Scientist: The target is a ThiS family protein from Planctomycetia.

Target sequence: MMTTVEIPSPLRQYCDGASEIRLSGATPNAILKAMEESHPELHRCVCNETGRVRPHVNLFINSNLIRGDEQFNETLQRGDVIGIFQAVSGG

Starting minibinder: DRERKLREAVEVAYDQIVDYLREQGLLDSPDAEEIIRRYLETYYEPLRRWLERQERRARRRRRRRALAA

This is the structural model for those sequences.
């Protein structure tokens, strides 16, 4: 199942300027793993070296903010869109 | 509703920047309030536009289902 991931403007340089990419995975964690494989520079901006989302990056499934580790393992549905937001410019 | 979800996400971003400043030892600095304010200002507009797009997507899906029935 392919899921659309919308890429915020500052990160589009790591996916050839695309505003969205399609990644395969049943859960948000699987999507992040697929991102590491296909777009490693983008993945480094979103996740730390252990594969966890950086403290100042937020992910949405549609209009819902992912708030806890449990939600990263919830099964995605067809038509779901993942949004990525960077809430910090580097310090 | 969209306004509630926006408020929730801004509150999360506030907690994140406060935690970041605490980890850096900067929460008590005279600049902390300005740093927090600039951070939230940068976060707000992209988030608001995202939530509007998701609401429009949801309305289109409901409309398509209704027309197909």
């Amino acid at each position: 199942m392919m899921t659309t991931v919308e890429i915020p403007s500052p990160l589009r340089q790591y996916c050839d300027g695309a505003s969205e990419i399609r990644l395969s995975g049943a859960t948000p964690n699987a999507i992040l793993k697929a991102m590491e494989e296909s777009h490693p520079e983008l993945h480094r901006c979103v996740c730390n070296e252990t594969g966890r989302v950086r403290p100042h990056v937020n992910l949405f499934i549609n209009s819902n903010l992912i708030r806890g580790d449990e939600q990263f393992n919830e099964t995605l549905q067809r038509g779901d869109v993942i949004g990525i937001f960077q809430a910090v410019s580097g310090g | 509703d969209r306004e509630r979800k926006l408020r929730e996400a801004v509150e999360v971003a506030y907690d994140q920047i406060v935690d970041y400043l605490r980890e850096q030892g900067l929460l008590d600095s005279p600049d902390a309030e300005e740093i927090i304010r600039r951070y939230l200002e940068t976060y707000y507009e992209p988030l608001r536009r995202w939530l509007e797009r998701q609401e429009r997507r949801a309305r289109r899906r409901r409309r398509r289902r209704a027309l197909a029935a």

Colleague: All structures and changes in binding here come from computer predictions, not laboratory measurements.

Scientist: What does L47F+R57K+R61P do in the binder's second helix?

Colleague: It underperforms badly in silico, with no reliable binding pose. In the starting design, Leu47 rests on target Phe60, while Arg57 forms a salt bridge with target Glu6 and touches Val81. Lysine has a shorter reach, and proline at 61 could disrupt the helix, but their effects can't be separated.

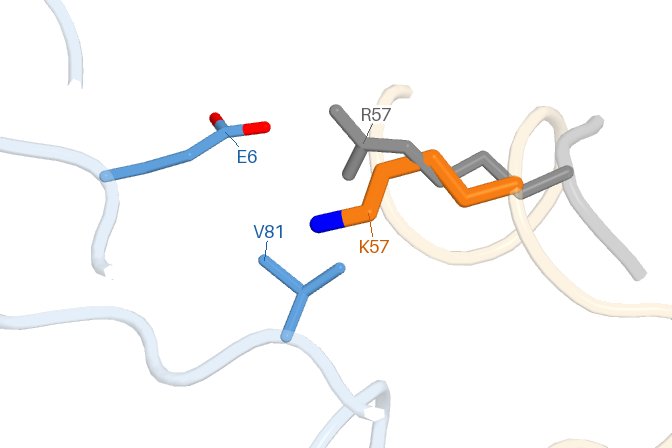
R57K, laid onto the earlier pose near target Glu6 and Val81, with the old side chain gray, the new one orange and target residues blue. Here and below, any dashes link polar atoms that lie close in one sampled model; the discussion ignores those that don't recur across predictions.

Scientist: And W50F, in the same helix?

Colleague: The predicted effect is negative. Trp50 covers target Glu6, Phe60, Asn62, Val81, Ile82, Gly83 and Phe85, and hydrogen-bonds to the Asn62 backbone. Phenylalanine keeps only Phe60, Gly83 and Phe85, probably because it is smaller and lacks the ring NH. Binder Glu8 also loses its salt bridge to target Arg67.

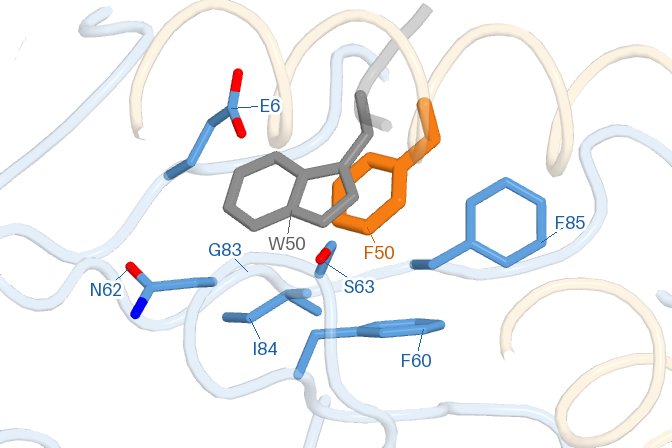
W50F among target Glu6, Phe60, Asn62, Gly83 and Phe85.

Scientist: What about K5Y+V12A, in the first helix?

Colleague: The predicted effect is strongly negative, and the binder's placement becomes uncertain. Lys5 hydrogen-bonds to target Ser63 and Asn64, and Val12 sits against target Leu65 and Arg67. A rigid ring may miss those bonds, and alanine may leave a gap.

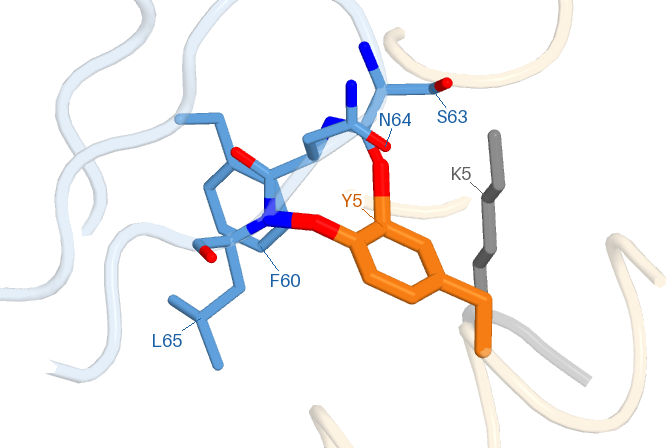
K5Y beside target Ser63, Asn64 and Leu65.

Scientist: How does W50H fare?

Colleague: It underperforms by a wide margin in silico, giving no trustworthy pose. Histidine offers a ring NH, but is presumably too small and polar to cover the target patch around Phe60 and Phe85.

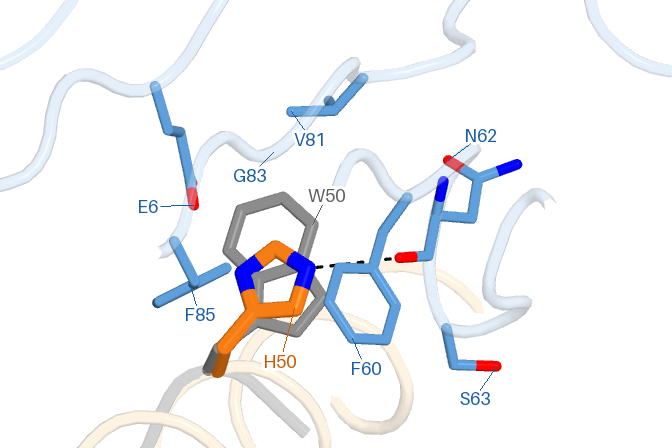
W50H near target Phe60, Asn62 and Phe85.

Scientist: And L47F by itself?

Colleague: It outperforms the starting design in silico and becomes the incumbent. Leucine touches target Phe60, whereas phenylalanine also reaches Asn58 and Phe85, plausibly filling that aromatic surface better. Binder Tyr43 gains hydrogen bonds to the target backbone at His56 and Ala87, though Gln16 loses its bond to target Pro55. The first candidate's trouble therefore probably involves R57K or R61P.

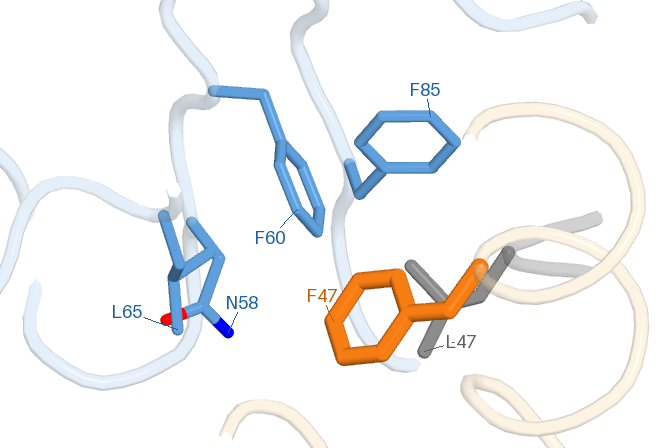
L47F near target Asn58, Phe60 and Phe85.

Scientist: With Phe47 in place, what does W50F do?

Colleague: The predicted effect is heavily negative, with no dependable pose. The neighboring aromatic ring apparently can't replace tryptophan's broad coverage and backbone hydrogen bond.

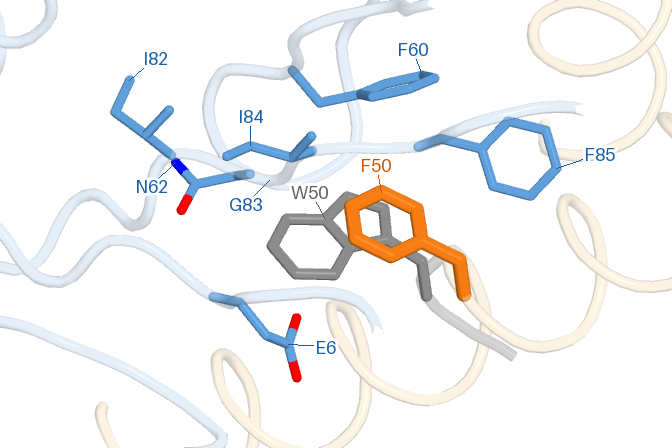
W50F near target Phe60, Asn62, Ile82 and Phe85.

Scientist: What comes of Q16L+I17Q, in the first helix?

Colleague: This candidate underperforms markedly in silico. Gln16 hydrogen-bonds to target Asn58; leucine cannot, and only grazes Asn58, Ile66 and Arg67. Position 17 trades a faint contact with target His56 for one with Pro55. The binder shifts, and Lys5 loses its bond to target Ser63. Gln16 may help hold the alignment, though either mutation could contribute.

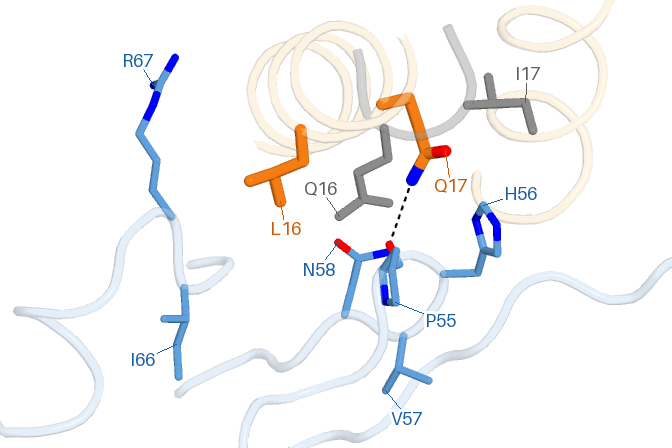
Q16L+I17Q near target Pro55, His56, Asn58 and Arg67.

Scientist: How about A9W+V12G?

Colleague: The predicted effect is sharply negative, leaving the pose unresolved. Binder Ala9 and Val12 both lie against target Leu65. Tryptophan may crowd that spot, while glycine removes valine's contact surface and tends to loosen helices.

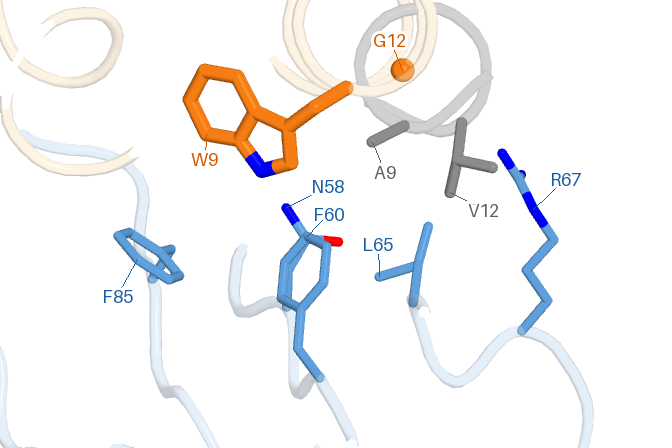
A9W+V12G near target Phe60, Leu65 and Arg67.

Scientist: And V12L+R57S?

Colleague: It badly underperforms the incumbent in silico, and no convincing complex emerges. Leucine stays hydrophobic but may fit differently against target Leu65 and Arg67. Serine is short and uncharged, so it cannot keep Arg57's salt bridge to target Glu6. Either could be responsible.

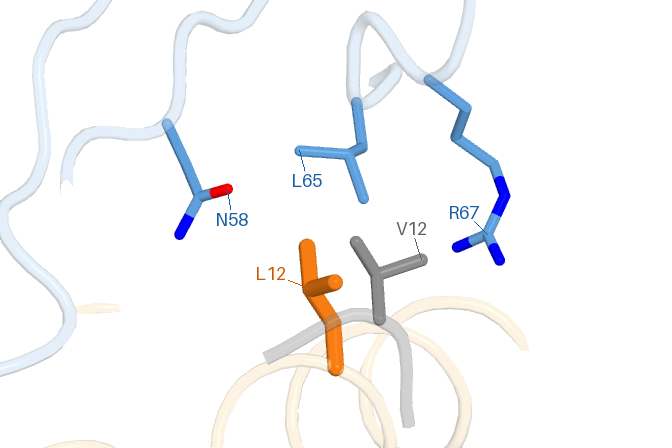
V12L beside target Asn58, Leu65 and Arg67.

Scientist: What happens with P46A+F47L, in the second helix?

Colleague: The predicted effect is positive, and this becomes the incumbent. Pro46 rests on target Phe85, which alanine only brushes, and the restored Leu47 keeps just Phe60. Meanwhile, binder Gln16 gains contact with target His56 and Ala87, and Ile17 with Ala87.

Scientist: Can either mutation take the credit?

Colleague: This candidate is the starting design plus P46A, so alanine helps when position 47 is leucine. Removing a mid-helix proline may let the helices settle better. Ala46 with Phe47 remains untested.

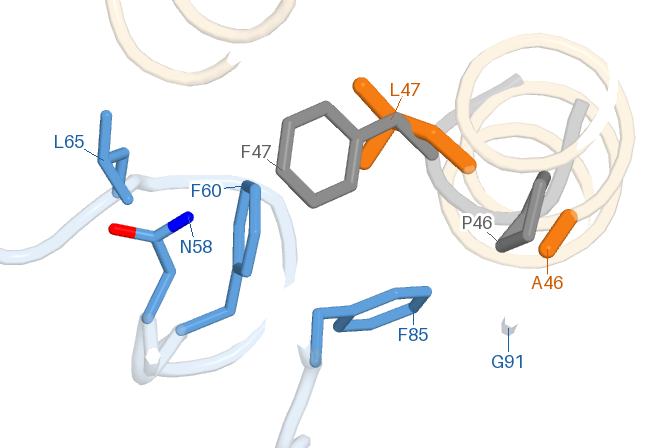
P46A+F47L near target Asn58, Phe60, Phe85 and Gly91.

Scientist: What about V12Y+W50I?

Colleague: In silico it underperforms severely, with no credible pose. Isoleucine is hydrophobic but lacks Trp50's flat ring and its bond to the backbone of target Asn62. Tyrosine may also be too bulky beside target Leu65.

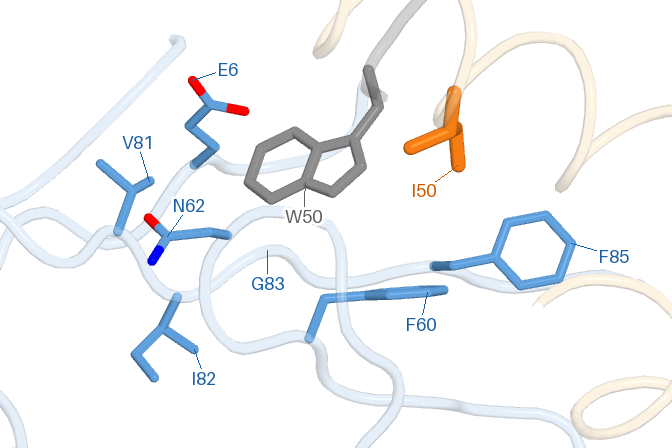
W50I near target Phe60, Asn62, Val81 and Phe85.

Scientist: And W50F on the Ala46 incumbent?

Colleague: The predicted effect is very negative, and the pose is uncertain. Phenylalanine has now fallen short in each background, suggesting that this target patch needs tryptophan's size, its hydrogen bond, or both.

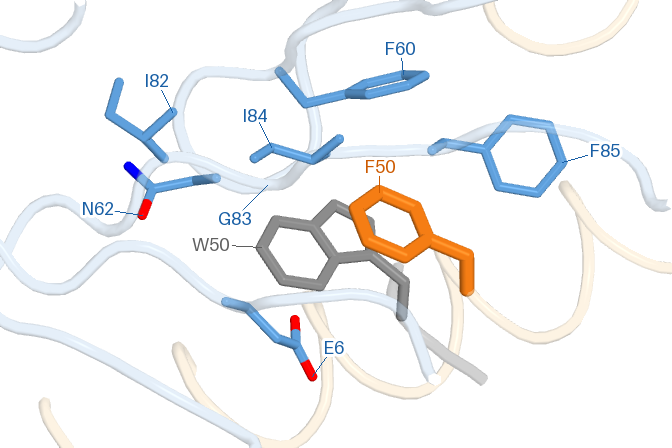
W50F beside target Glu6, Phe60, Asn62 and Phe85.

Scientist: What does K5H do?

Colleague: It underperforms substantially in silico. Histidine still touches target Ser63 but loses lysine's hydrogen bonds to Ser63 and Asn64, and binder Gln54 loses contact with Ser63. That loop seems to suit a long, flexible donor, which may partly explain the K5Y+V12A result too.

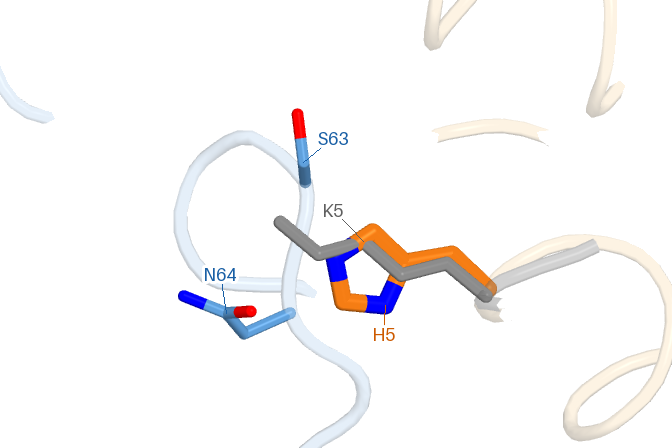
K5H beside target Ser63 and Asn64.

Scientist: And E52V, in the second helix?

Colleague: It outperforms the incumbent in silico and replaces it. Neither glutamate nor valine makes a lasting contact with the target, so the contacts don't explain the gain.

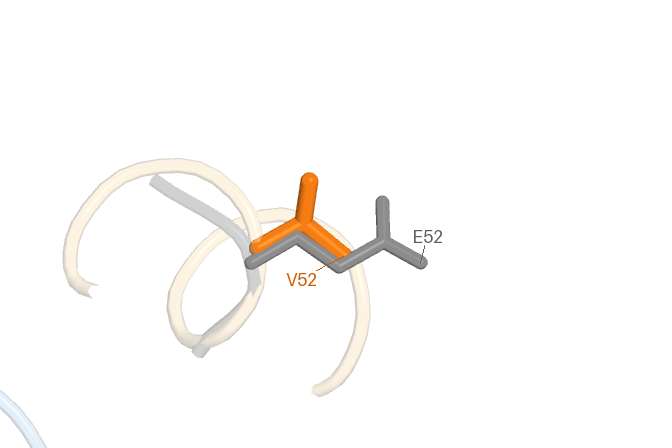
E52V, with no target residue close enough to be drawn.

Scientist: How does A9G+Y20H+R63L fare?

Colleague: The predicted effect is positive, so all three mutations carry forward. Gly9 gives up alanine's faint contacts with target Phe60 and Leu65. His20 lies against target His56 and Val88, as tyrosine does, and binder position 63 has no steady contact either way. Binder Glu8 now meets target Leu65, and Leu47 reaches Phe85. The helices may sit more snugly, but no single mutation can be credited.

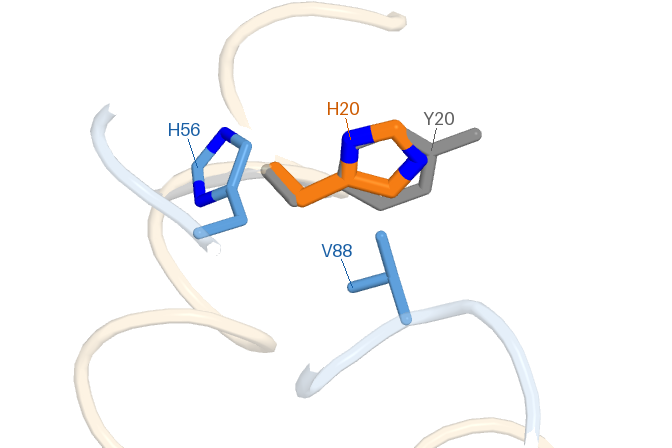
Y20H beside target His56 and Val88.

Scientist: And Y39E+A46V+L51Q, in the second helix?

Colleague: It underperforms considerably in silico. Tyr39 leans on target Val88, while glutamate only skims Ala87, Val88 and Ser89. Val46 keeps alanine's contact with target Phe85, and Gln51 keeps leucine's with target Ser63, adding a backbone hydrogen bond. However, the incumbent's new Glu8 and Leu47 contacts vanish, as does binder Arg61's bond to target Gly79. Charge beside a hydrophobic residue, or branched valine within the helix, could be the cost.

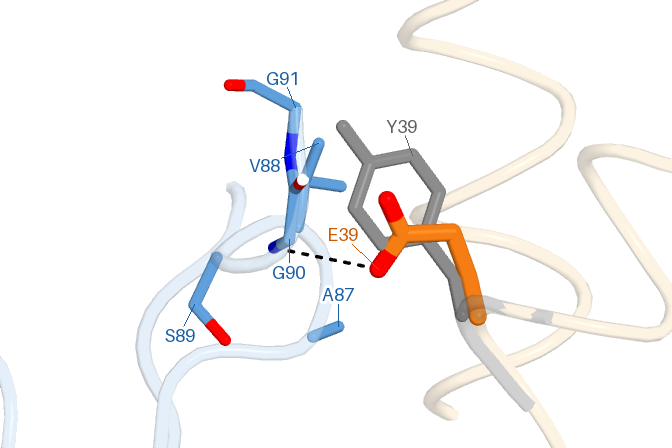
Y39E near target Ala87, Val88 and Ser89.

Scientist: Which design is best overall?

Colleague: The incumbent carrying A9G+Y20H+P46A+E52V+R63L. It far outperforms the starting design in silico, and its interface is predicted with confidence.

Final sequence: DRERKLREGVEVAYDQIVDHLREQGLLDSPDAEEIIRRYLETYYEALRRWLVRQERRARRRRLRRALAA

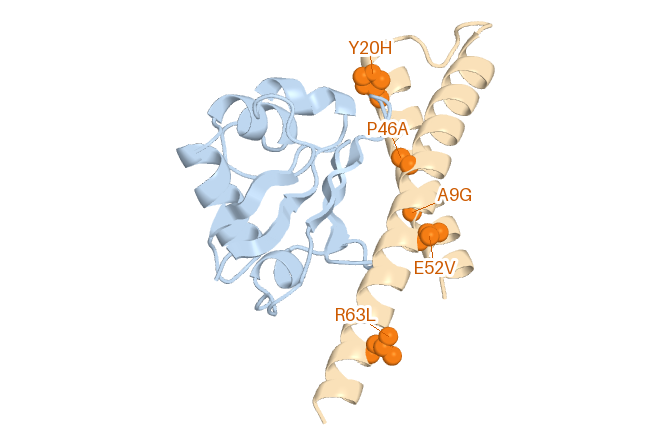
The final complex, with the target pale blue, the binder pale orange and side chains that differ from the start as orange spheres.

Scientist: So what does this target want from a binder?

Colleague: Most clearly, the predictions favor tryptophan at binder position 50, covering the target's strands around Phe60 and Phe85 and bonding to the Asn62 backbone. Beside it, they favor leucine or phenylalanine at 47 and, with Leu47, alanine over proline at 46. They also favor Lys5 for hydrogen bonding to target Ser63 and Asn64.

Evidence from combined mutations is weaker, but supports compact, hydrophobic Val12 against target Leu65, polar Gln16 at Asn58, aromatic Tyr39 at Val88, and positively charged Arg57 at Glu6. Binder Tyr43 bonds to target Asn58, and binder Glu8 and Arg53 pair with target Arg67 and Glu6, though these positions are never varied.

The predictions argue against shrinking Trp50 or putting a ring at 5. More tentatively, they disfavor bulk at 9, resizing Val12, proline at 61, and giving up the polar contacts of Gln16 or Arg57.